# Side-chain changes in a minibinder against a DUF4240 protein

The target is a DUF4240 domain-containing protein from Streptomycetaceae.

Target sequence: MGLADSIQSVIRDAVGAVVSDPAGRVAVVHRDDVWNLIEEARRTGADPNERLRVLCDRLSTLPLPEIVGFQVGLDEVRRPLDTWVAWAAAARIMGGFCSDDGFWYFQPWVIGLGRDAYERVVADPDALADLPEVRRLAGRPFESWSDAEWPQWEELAYAAAEAYEARTGREDGLEDALDALDIDLPAVPNPPGDSLTDTARARLLPKLHTLFP

Starting binder: SNWEGMDALEFYEEAKKAVDEGNYALVREMADYLEKNIEDDEKSIKVFTFFSILVYFMREAVAKEATEEKEKLLARLMELQDRAFEKVLEVAKR

Predicted complex (target, then binder):
């Protein structure tokens, strides 16, 4: 067991175990705490910029290990969206093609739609066709899509890193902290299994094929 | 001031008592002692842990009834906790 494993364990045990007994709270932000922060931002902000501001303000008030925990928790929430069917859904919405970067930022966009929408999309990516945020894009050229409508939310993916930098003045602070804790998070989509055939995409995403012919 | 010999549970109980009693002078004394030890490689995990305990109780105290004194003390403790955490990470990279 290396020093990095011991530090990660001590952070959880010393802070979480010792202080959680009277309050039942873990110091490291985890999956349910990620949703609490995302849903708070959704309730408070009228548009993605205001929602991002609310989220970043909340993150910057957290202890540094909890900012790290948000990044880890966000990745945990992202992973069920990292599938070939979801990527095909993103591509269908975006004119038949979605690059690695495009899909990487589509995933946090889905998370930002809120927990209910997220769970529907995880269960069936074709359910994107039922969401008002997707339906309003149909039949419109890309040039008419506003920044607020665009189905990519790059800034959510960087919110924790920016909060860590604001607290410490260190540009790579979050990355360095993850490295020191021996936490290796993906930086690109890597869906398991084989990519889909055209026939499989049409079969699995019939509503999206109807909406975006 | 003998908290150097304490384990995390003993410090937890001492910190809780100080905050519950509103003895913020004692909390500041704890913070002063811990701050002198932030740069000690061998104590880095302990110092970080003890600052985290202080931050936890002071966040609870501010949430219950915010005052300028509590908010200033919490802000200082969080800054010290940040430094202690960075020191832990620095030692871990060796």
């Amino acid at each position: 067991m290396g020093l990095a494993d011991s530090i990660q364990s001590v952070i959880r045990d010393a802070v979480g175990a010792v202080v959680s007994d009277p309050a039942g709270r873990v110091a490291v932000v985890h999956r349910d705490d990620v949703w609490n922060l995302i849903e708070e931002a959704r309730r408070t902000g009228a548009d993605p910029n205001e929602r991002l501001r609310v989220l970043c303000d909340r993150l910057s008030t957290l202890p540094l290990p909890e900012i790290v925990g948000f990044q880890v928790g966000l990745d945990e929430v992202r992973r069920p969206l990292d599938t070939w069917v979801a990527w095909a859904a993103a591509a269908r919405i975006m004119g038949g093609f979605c690059s690695d970067d495009g899909f990487w930022y589509f995933q946090p966009w889905v998370i930002g739609l809120g927990r209910d929408a997220y769970e529907r999309v995880v269960a069936d990516p074709d359910a994107l066709a039922d969401l008002p945020e997707v339906r309003r894009l149909a039949g419109r050229p890309f040039e008419s899509w506003s920044d607020a409508e665009w189905p990519q939310w790059e800034e959510l993916a960087y919110a924790a890193a920016e909060a860590y930098e604001a607290r410490t003045g260190r540009e790579d602070g979050l990355e360095d902290a993850l490295d020191a804790l021996d936490i290796d998070l993906p930086a690109v989509p890597n869906p398991p299994g084989d990519s889909l055939t055209d026939t499989a995409r049409a079969r699995l995403l019939p509503k999206l094929h109807t909406l975006f012919p | 001031s003998n908290w150097e010999g304490m384990d995390a549970l003993e410090f937890y109980e001492e910190a809780k008592k100080a905050v519950d009693e509103g003895n913020y002078a004692l909390v500041r004394e704890m913070a002063d002692y811990l701050e002198k030890n932030i740069e000690d490689d061998e104590k880095s995990i302990k110092v970080f842990t003890f600052f985290s305990i202080l931050v936890y109780f002071m966040r609870e105290a501010v949430a219950k009834e915010a005052t300028e004194e509590k908010e200033k003390l919490l802000a200082r403790l969080m800054e010290l906790q940040d430094r202690a955490f960075e020191k832990v990470l620095e030692v871990a990279k060796r």

All structures and outcomes here are computed predictions, untested by experiment.

## Mutant 1

Q: Binder R59, in helix 3, forms a salt bridge with target E66. Does the R59->L mutant hold the target as well as the starting design?

A: Yes, just as well, by prediction. L59 makes no lasting contact, so the bridge seems dispensable. The starting design remains the parent, the best design so far.

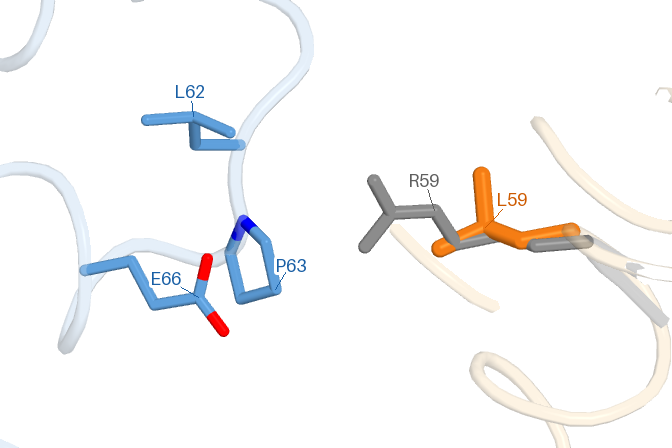
R59->L near target P63 and E66, with the old side chain gray, the new one orange and target residues blue. The close-ups each come from a single predicted structure, whose polar contacts are dashed; the text follows the consensus of the predictions, so the two can differ.

## Mutant 2

Q: Binder Y12, in helix 1, has no steady contact; D82, in helix 4, touches target L64 and pairs with target R167. Does Y12->F/D82->R cost any binding?

A: Yes, predicted binding falls sharply, and no reliable pose emerges. Placing arginine opposite positive R167 is the likely cause, though neither change is tested alone.

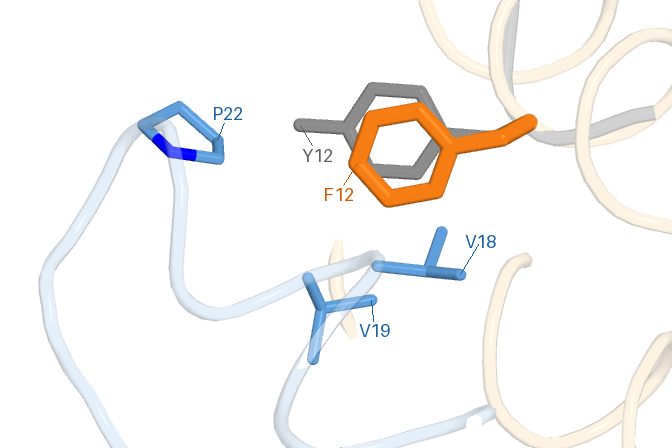
Y12->F, overlaid on the parent's pose, near target V18, V19 and P22.

## Mutant 3

Q: Binder R59 pairs with target E66, and K93, in helix 4, rests on target A180. Assume R59->K/K93->R is introduced. Is binding predicted to drop?

A: No, it is predicted to rise, and this becomes the parent. K59 keeps the bridge, while R93 sits near like-charged target R170. Binder Q81, D82 and F85 gain contacts with target P65, P63 and L181, respectively; binder E86 loses its bridge to R170, and L89 leaves A180. Better packing may outweigh those costs, but neither change can be credited alone.

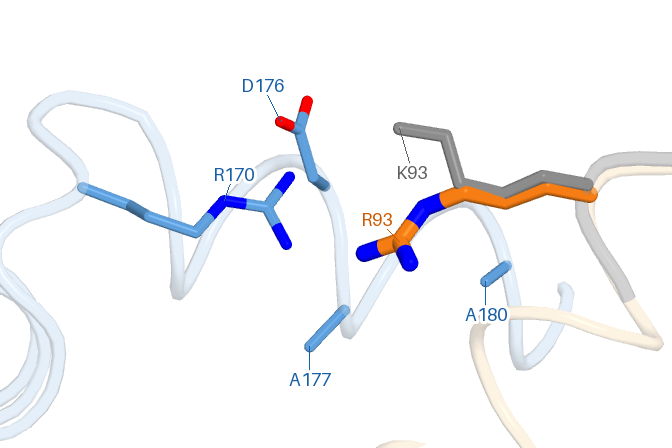
K93->R, with the old binder overlaid on the new pose, near target R170 and A180.

## Mutant 4

Q: Binder G5, in a loop, has no steady contact, and E86, in helix 4, lies against target L64. Is G5->K/E86->L positive, negative or null for affinity?

A: Most likely positive, as modelled, and both changes carry forward. The pose shifts, with L86 against L64 and K5 unengaged. Leucine plausibly suits that nonpolar neighbour better than a glutamate that has lost its salt bridge, although K5 could contribute.

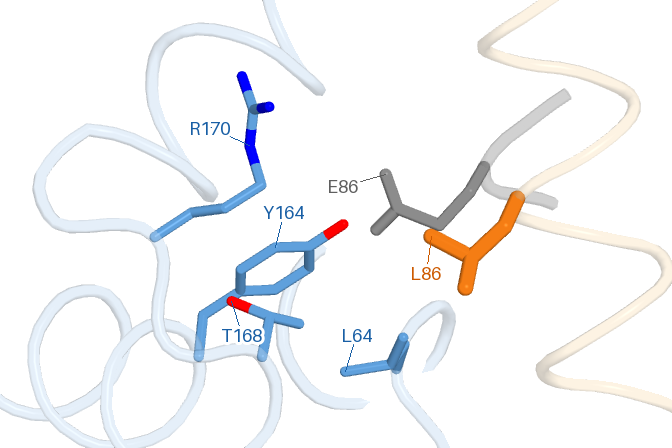
E86->L beside target L64, Y164 and R170.

## Mutant 5

Q: In binder helix 4, M78 touches target P63 and L86 touches target L64. Before M78->H/L86->F goes on the order sheet, does it hurt binding?

A: Yes, predicted binding suffers badly. In a shifted pose, H78 hydrogen-bonds to target E66 and F86 still meets L64. Lost packing on P63, the bulkier ring at 86, or both may be responsible.

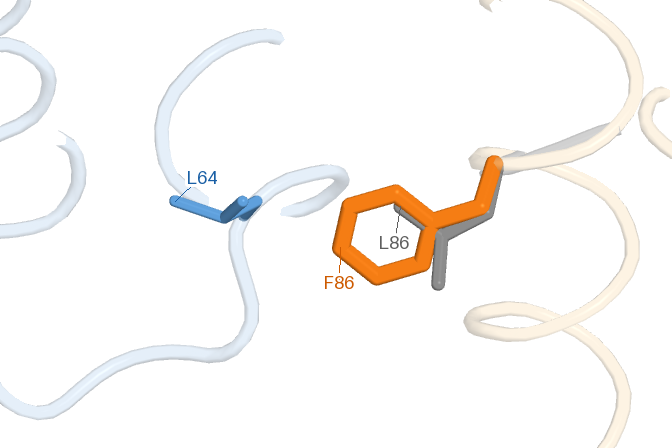
L86->F beside target L64, with the old binder overlaid on the new pose.

## Mutant 6

Q: Binder L9, in helix 1, has no steady contact, while Q81, in helix 4, leans on target P65. Say we introduce L9->D/Q81->R: gain, loss or no real change in binding?

A: A large predicted loss, with no dependable pose. Aspartate might destabilize helix 1, or arginine might suit the proline surface poorly.

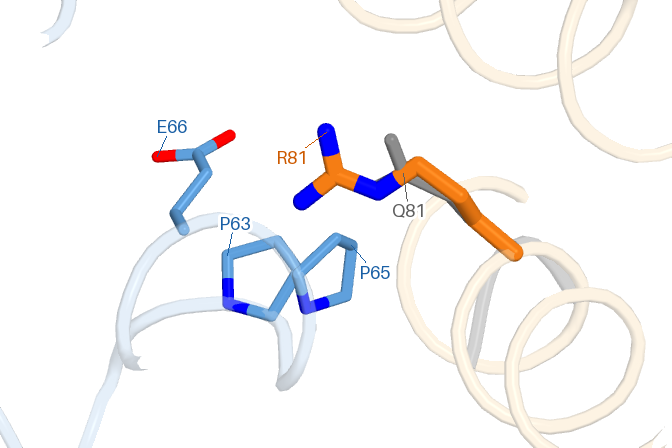
Q81->R, overlaid on the parent's pose, near target P63, P65 and E66.

## Mutant 7

Q: Binder L86 contacts target L64, and R93 lies near target R170. Does the L86->F/R93->K mutant hold on as well as the parent?

A: No, it is predicted to hold far less well. F86 meets L64 and K93 returns to target A180, but the pose moves and binder D82 loses target P63. Mutant 5 shares F86, which casts suspicion on the ring without isolating it.

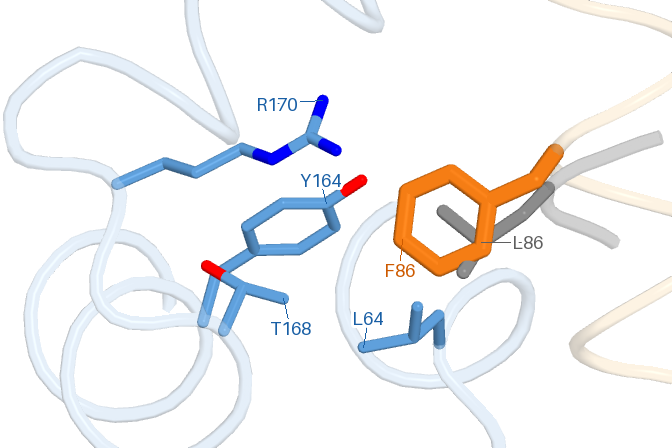
L86->F among target L64, Y164, T168 and R170.

## Mutant 8

Q: Binder A8, in helix 1, touches target I11; L89, in helix 4, nestles against target A177, A180 and L181. Does A8->V/L89->Y cost any binding?

A: Yes, much of the computed binding is lost, and the binder cannot be placed confidently. Tyrosine may be too large and polar for that helical patch, though V8 could also interfere.

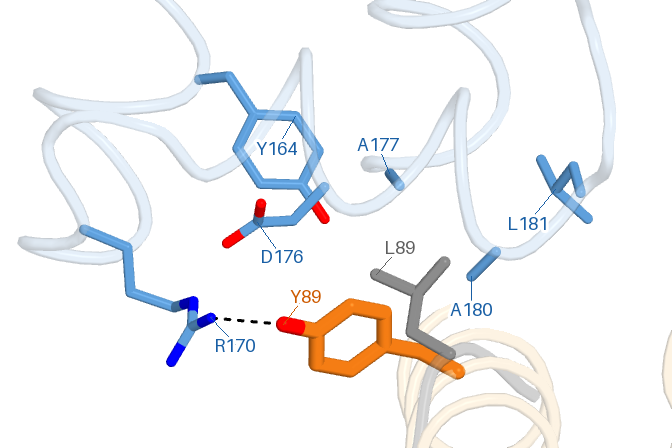
L89->Y near target A177, A180 and L181.

## Mutant 9

Q: Binder A8 rests against target I11. Assume A8->S is introduced. Is binding predicted to drop?

A: No, it is predicted to stay level, and the parent is kept. The pose shifts and S8 has no lasting contact, suggesting that touching I11 adds little.

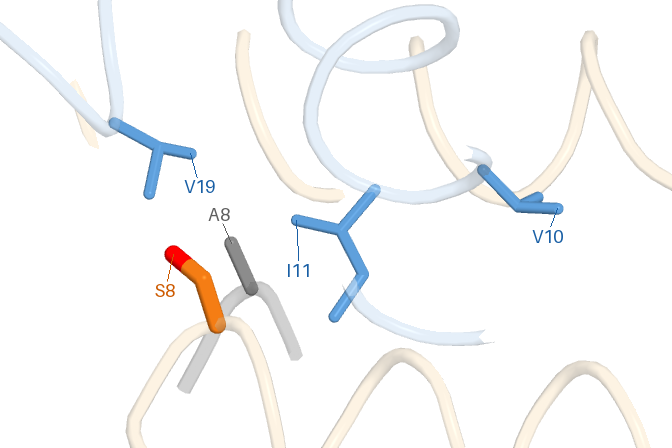
A8->S near target V10, I11 and V19.

## Mutant 10

Q: Binder K59 pairs with target E66, and R93 neighbours target R170. How does K59->H/R93->H rate for affinity: positive, negative or null?

A: Most likely negative, by prediction. The binder shifts, and neither histidine engages the target steadily. Since mutant 1 sheds the E66 bridge without cost, position 93 may matter more, but the contacts do not settle this.

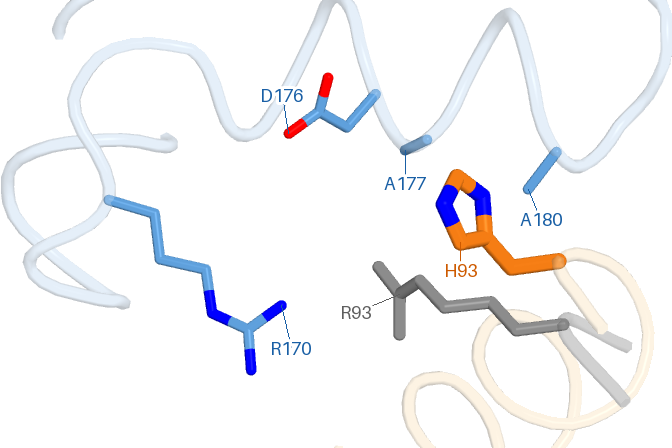
R93->H near target R170, D176 and A180.

## Mutant 11

Q: In binder helix 3, F48 sits on target P65, and A63 has no steady contact. Before we order F48->Y/A63->E, does it hurt binding?

A: No, it is modelled as essentially neutral, so the parent stays. In a shifted pose, Y48 keeps P65 and reaches target I11, while binder E63 stays free. Either aromatic ring seems able to cover the proline.

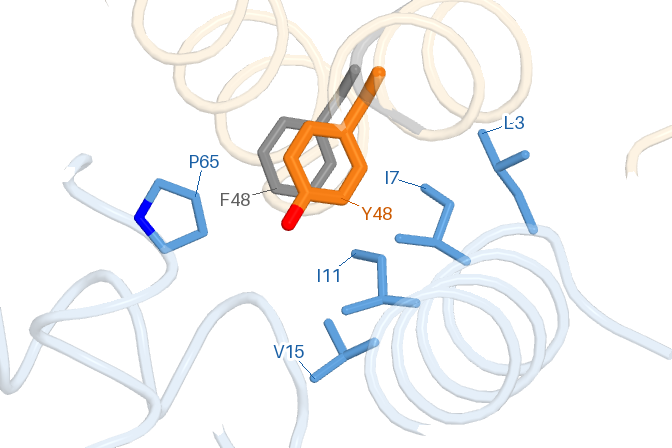
F48->Y beside target I11 and P65.

## Mutant 12

Q: Binder F85, in helix 4, fits against target L64, P65, V68 and L181; binder L89 meets target A177, A180 and L181. Say we build F85->L/L89->F: gain, loss or no real change in binding?

A: A heavy predicted loss, leaving no trustworthy pose. The swap preserves overall hydrophobicity, so shape probably matters: leucine may underfill one site while phenylalanine crowds the other.

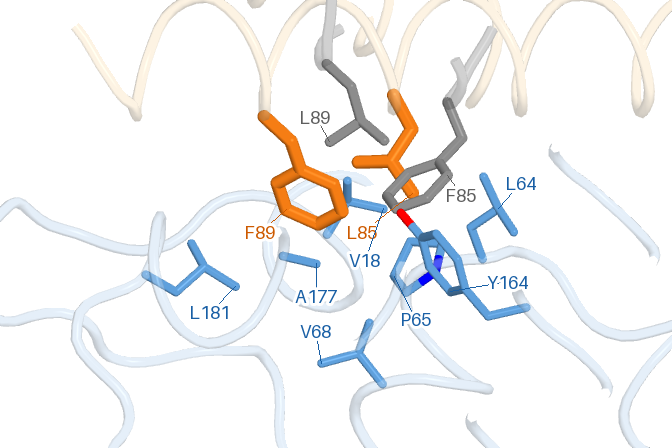
F85->L/L89->F among target L64, P65, V68, A177 and L181.

## Mutant 13

Q: Neither binder L9 nor I45, in helix 3, touches the target steadily. Does the L9->A/I45->M mutant hold on as well as the parent?

A: Yes, predicted binding is about equal, and the parent is retained. The pose moves, but both positions remain unengaged, which probably explains the tolerance.

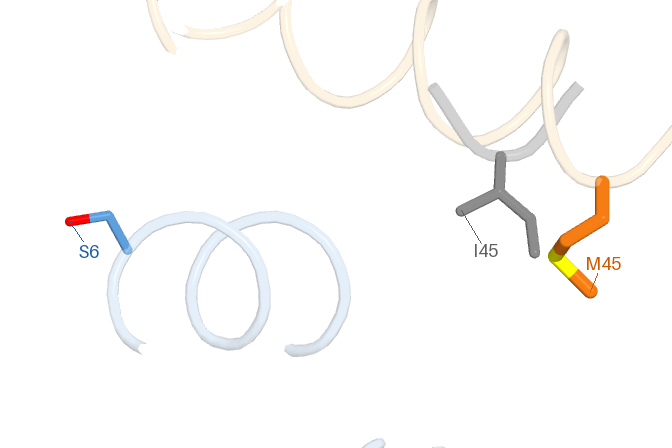
I45->M near target S6.

## Mutant 14

Q: Binder L9 lacks a steady partner, whereas F85 contacts target L64, P65, V68 and L181. Does L9->M/F85->I cost us anything in binding?

A: Yes, modelled binding drops steeply, with no convincing pose. Position 9 accepts alanine in mutant 13, so I85 is the likelier cause. A smaller, branched side chain probably cannot replace the broad ring.

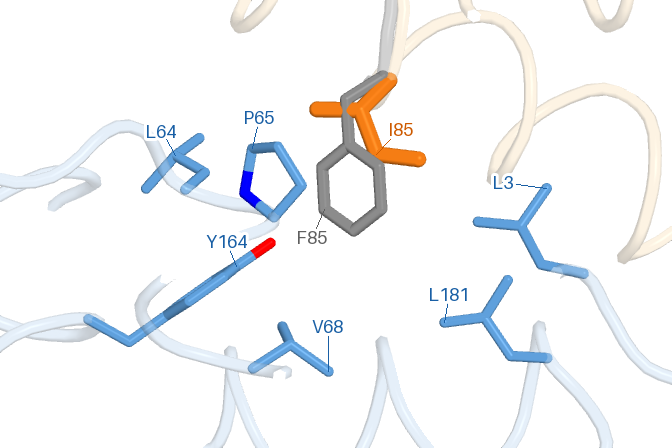
F85->I, overlaid on the parent's pose, near target L64, P65, V68 and L181.

## Mutant 15

Q: Binder Q81 lies against target P65. Assume Q81->L is introduced. Is binding predicted to drop?

A: No, it is predicted to rise, and this becomes the parent. The pose adjusts, and L81 spans target P63 and P65. Nonpolar proline rings plausibly suit leucine better than polar glutamine or the charged arginine of mutant 6.

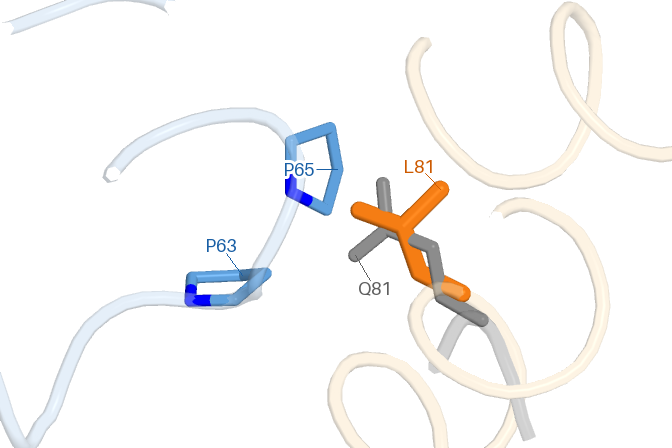
Q81->L beside target P63 and P65.

## Mutant 16

Q: Binder I45 has no steady target contact. Is I45->V positive, negative or null for affinity?

A: Most likely null, as computed, so the parent stands. V45 only grazes target D21, consistent with a peripheral position that also accepts methionine.

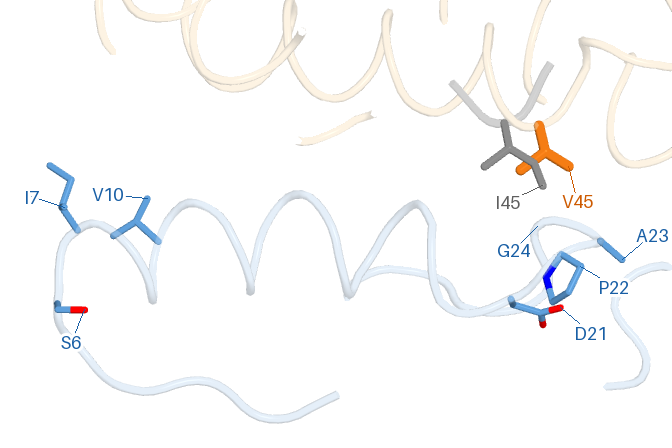
I45->V near target S6, V10 and D21.

## What this target wants

The best design is mutant 15, carrying G5->K/R59->K/Q81->L/E86->L/K93->R. It is predicted to bind far better than the start, with a confidently modelled interface.

Final binder: SNWEKMDALEFYEEAKKAVDEGNYALVREMADYLEKNIEDDEKSIKVFTFFSILVYFMKEAVAKEATEEKEKLLARLMELLDRAFLKVLEVARR

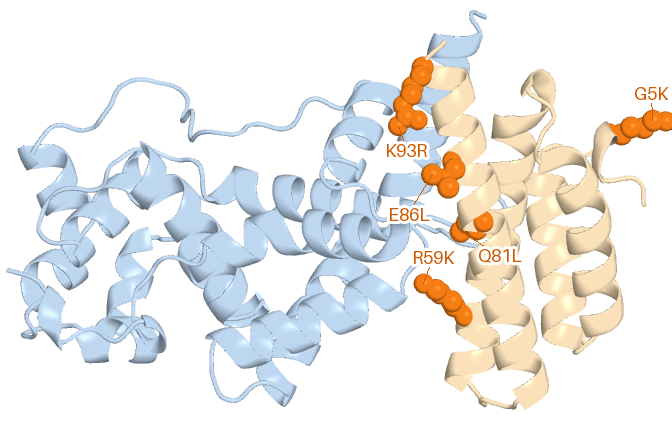
The final complex, with the target pale blue, the binder pale orange and side chains that differ from the start as orange spheres.

The predictions favor a largely nonpolar face on binder helix 4. F85 supplies an aromatic ring against target L64, P65, V68 and L181. Leucines surround it: L81 on target P63 and P65, L86 on target L64, and L89 on target A177 and L181. Binder M78 covers target L62 and P63, while acidic D82 pairs with target R167 and hydrogen-bonds to the backbone of target L64.

On binder helix 3, either phenylalanine or tyrosine at 48 serves against target P65. Binder K59 and R93 are favored together, although the bridge to target E66 looks optional and R93, which touches target A180, remains near a like charge. Binder position 45 tolerates the nonpolar replacements tried.

The predictions argue against a positive charge at binder position 82, smaller aliphatic residues at 85, aromatic rings at 86 or 89, and histidine at 78 or at 59 and 93 together. Each warning comes from paired changes, so individual blame remains an inference.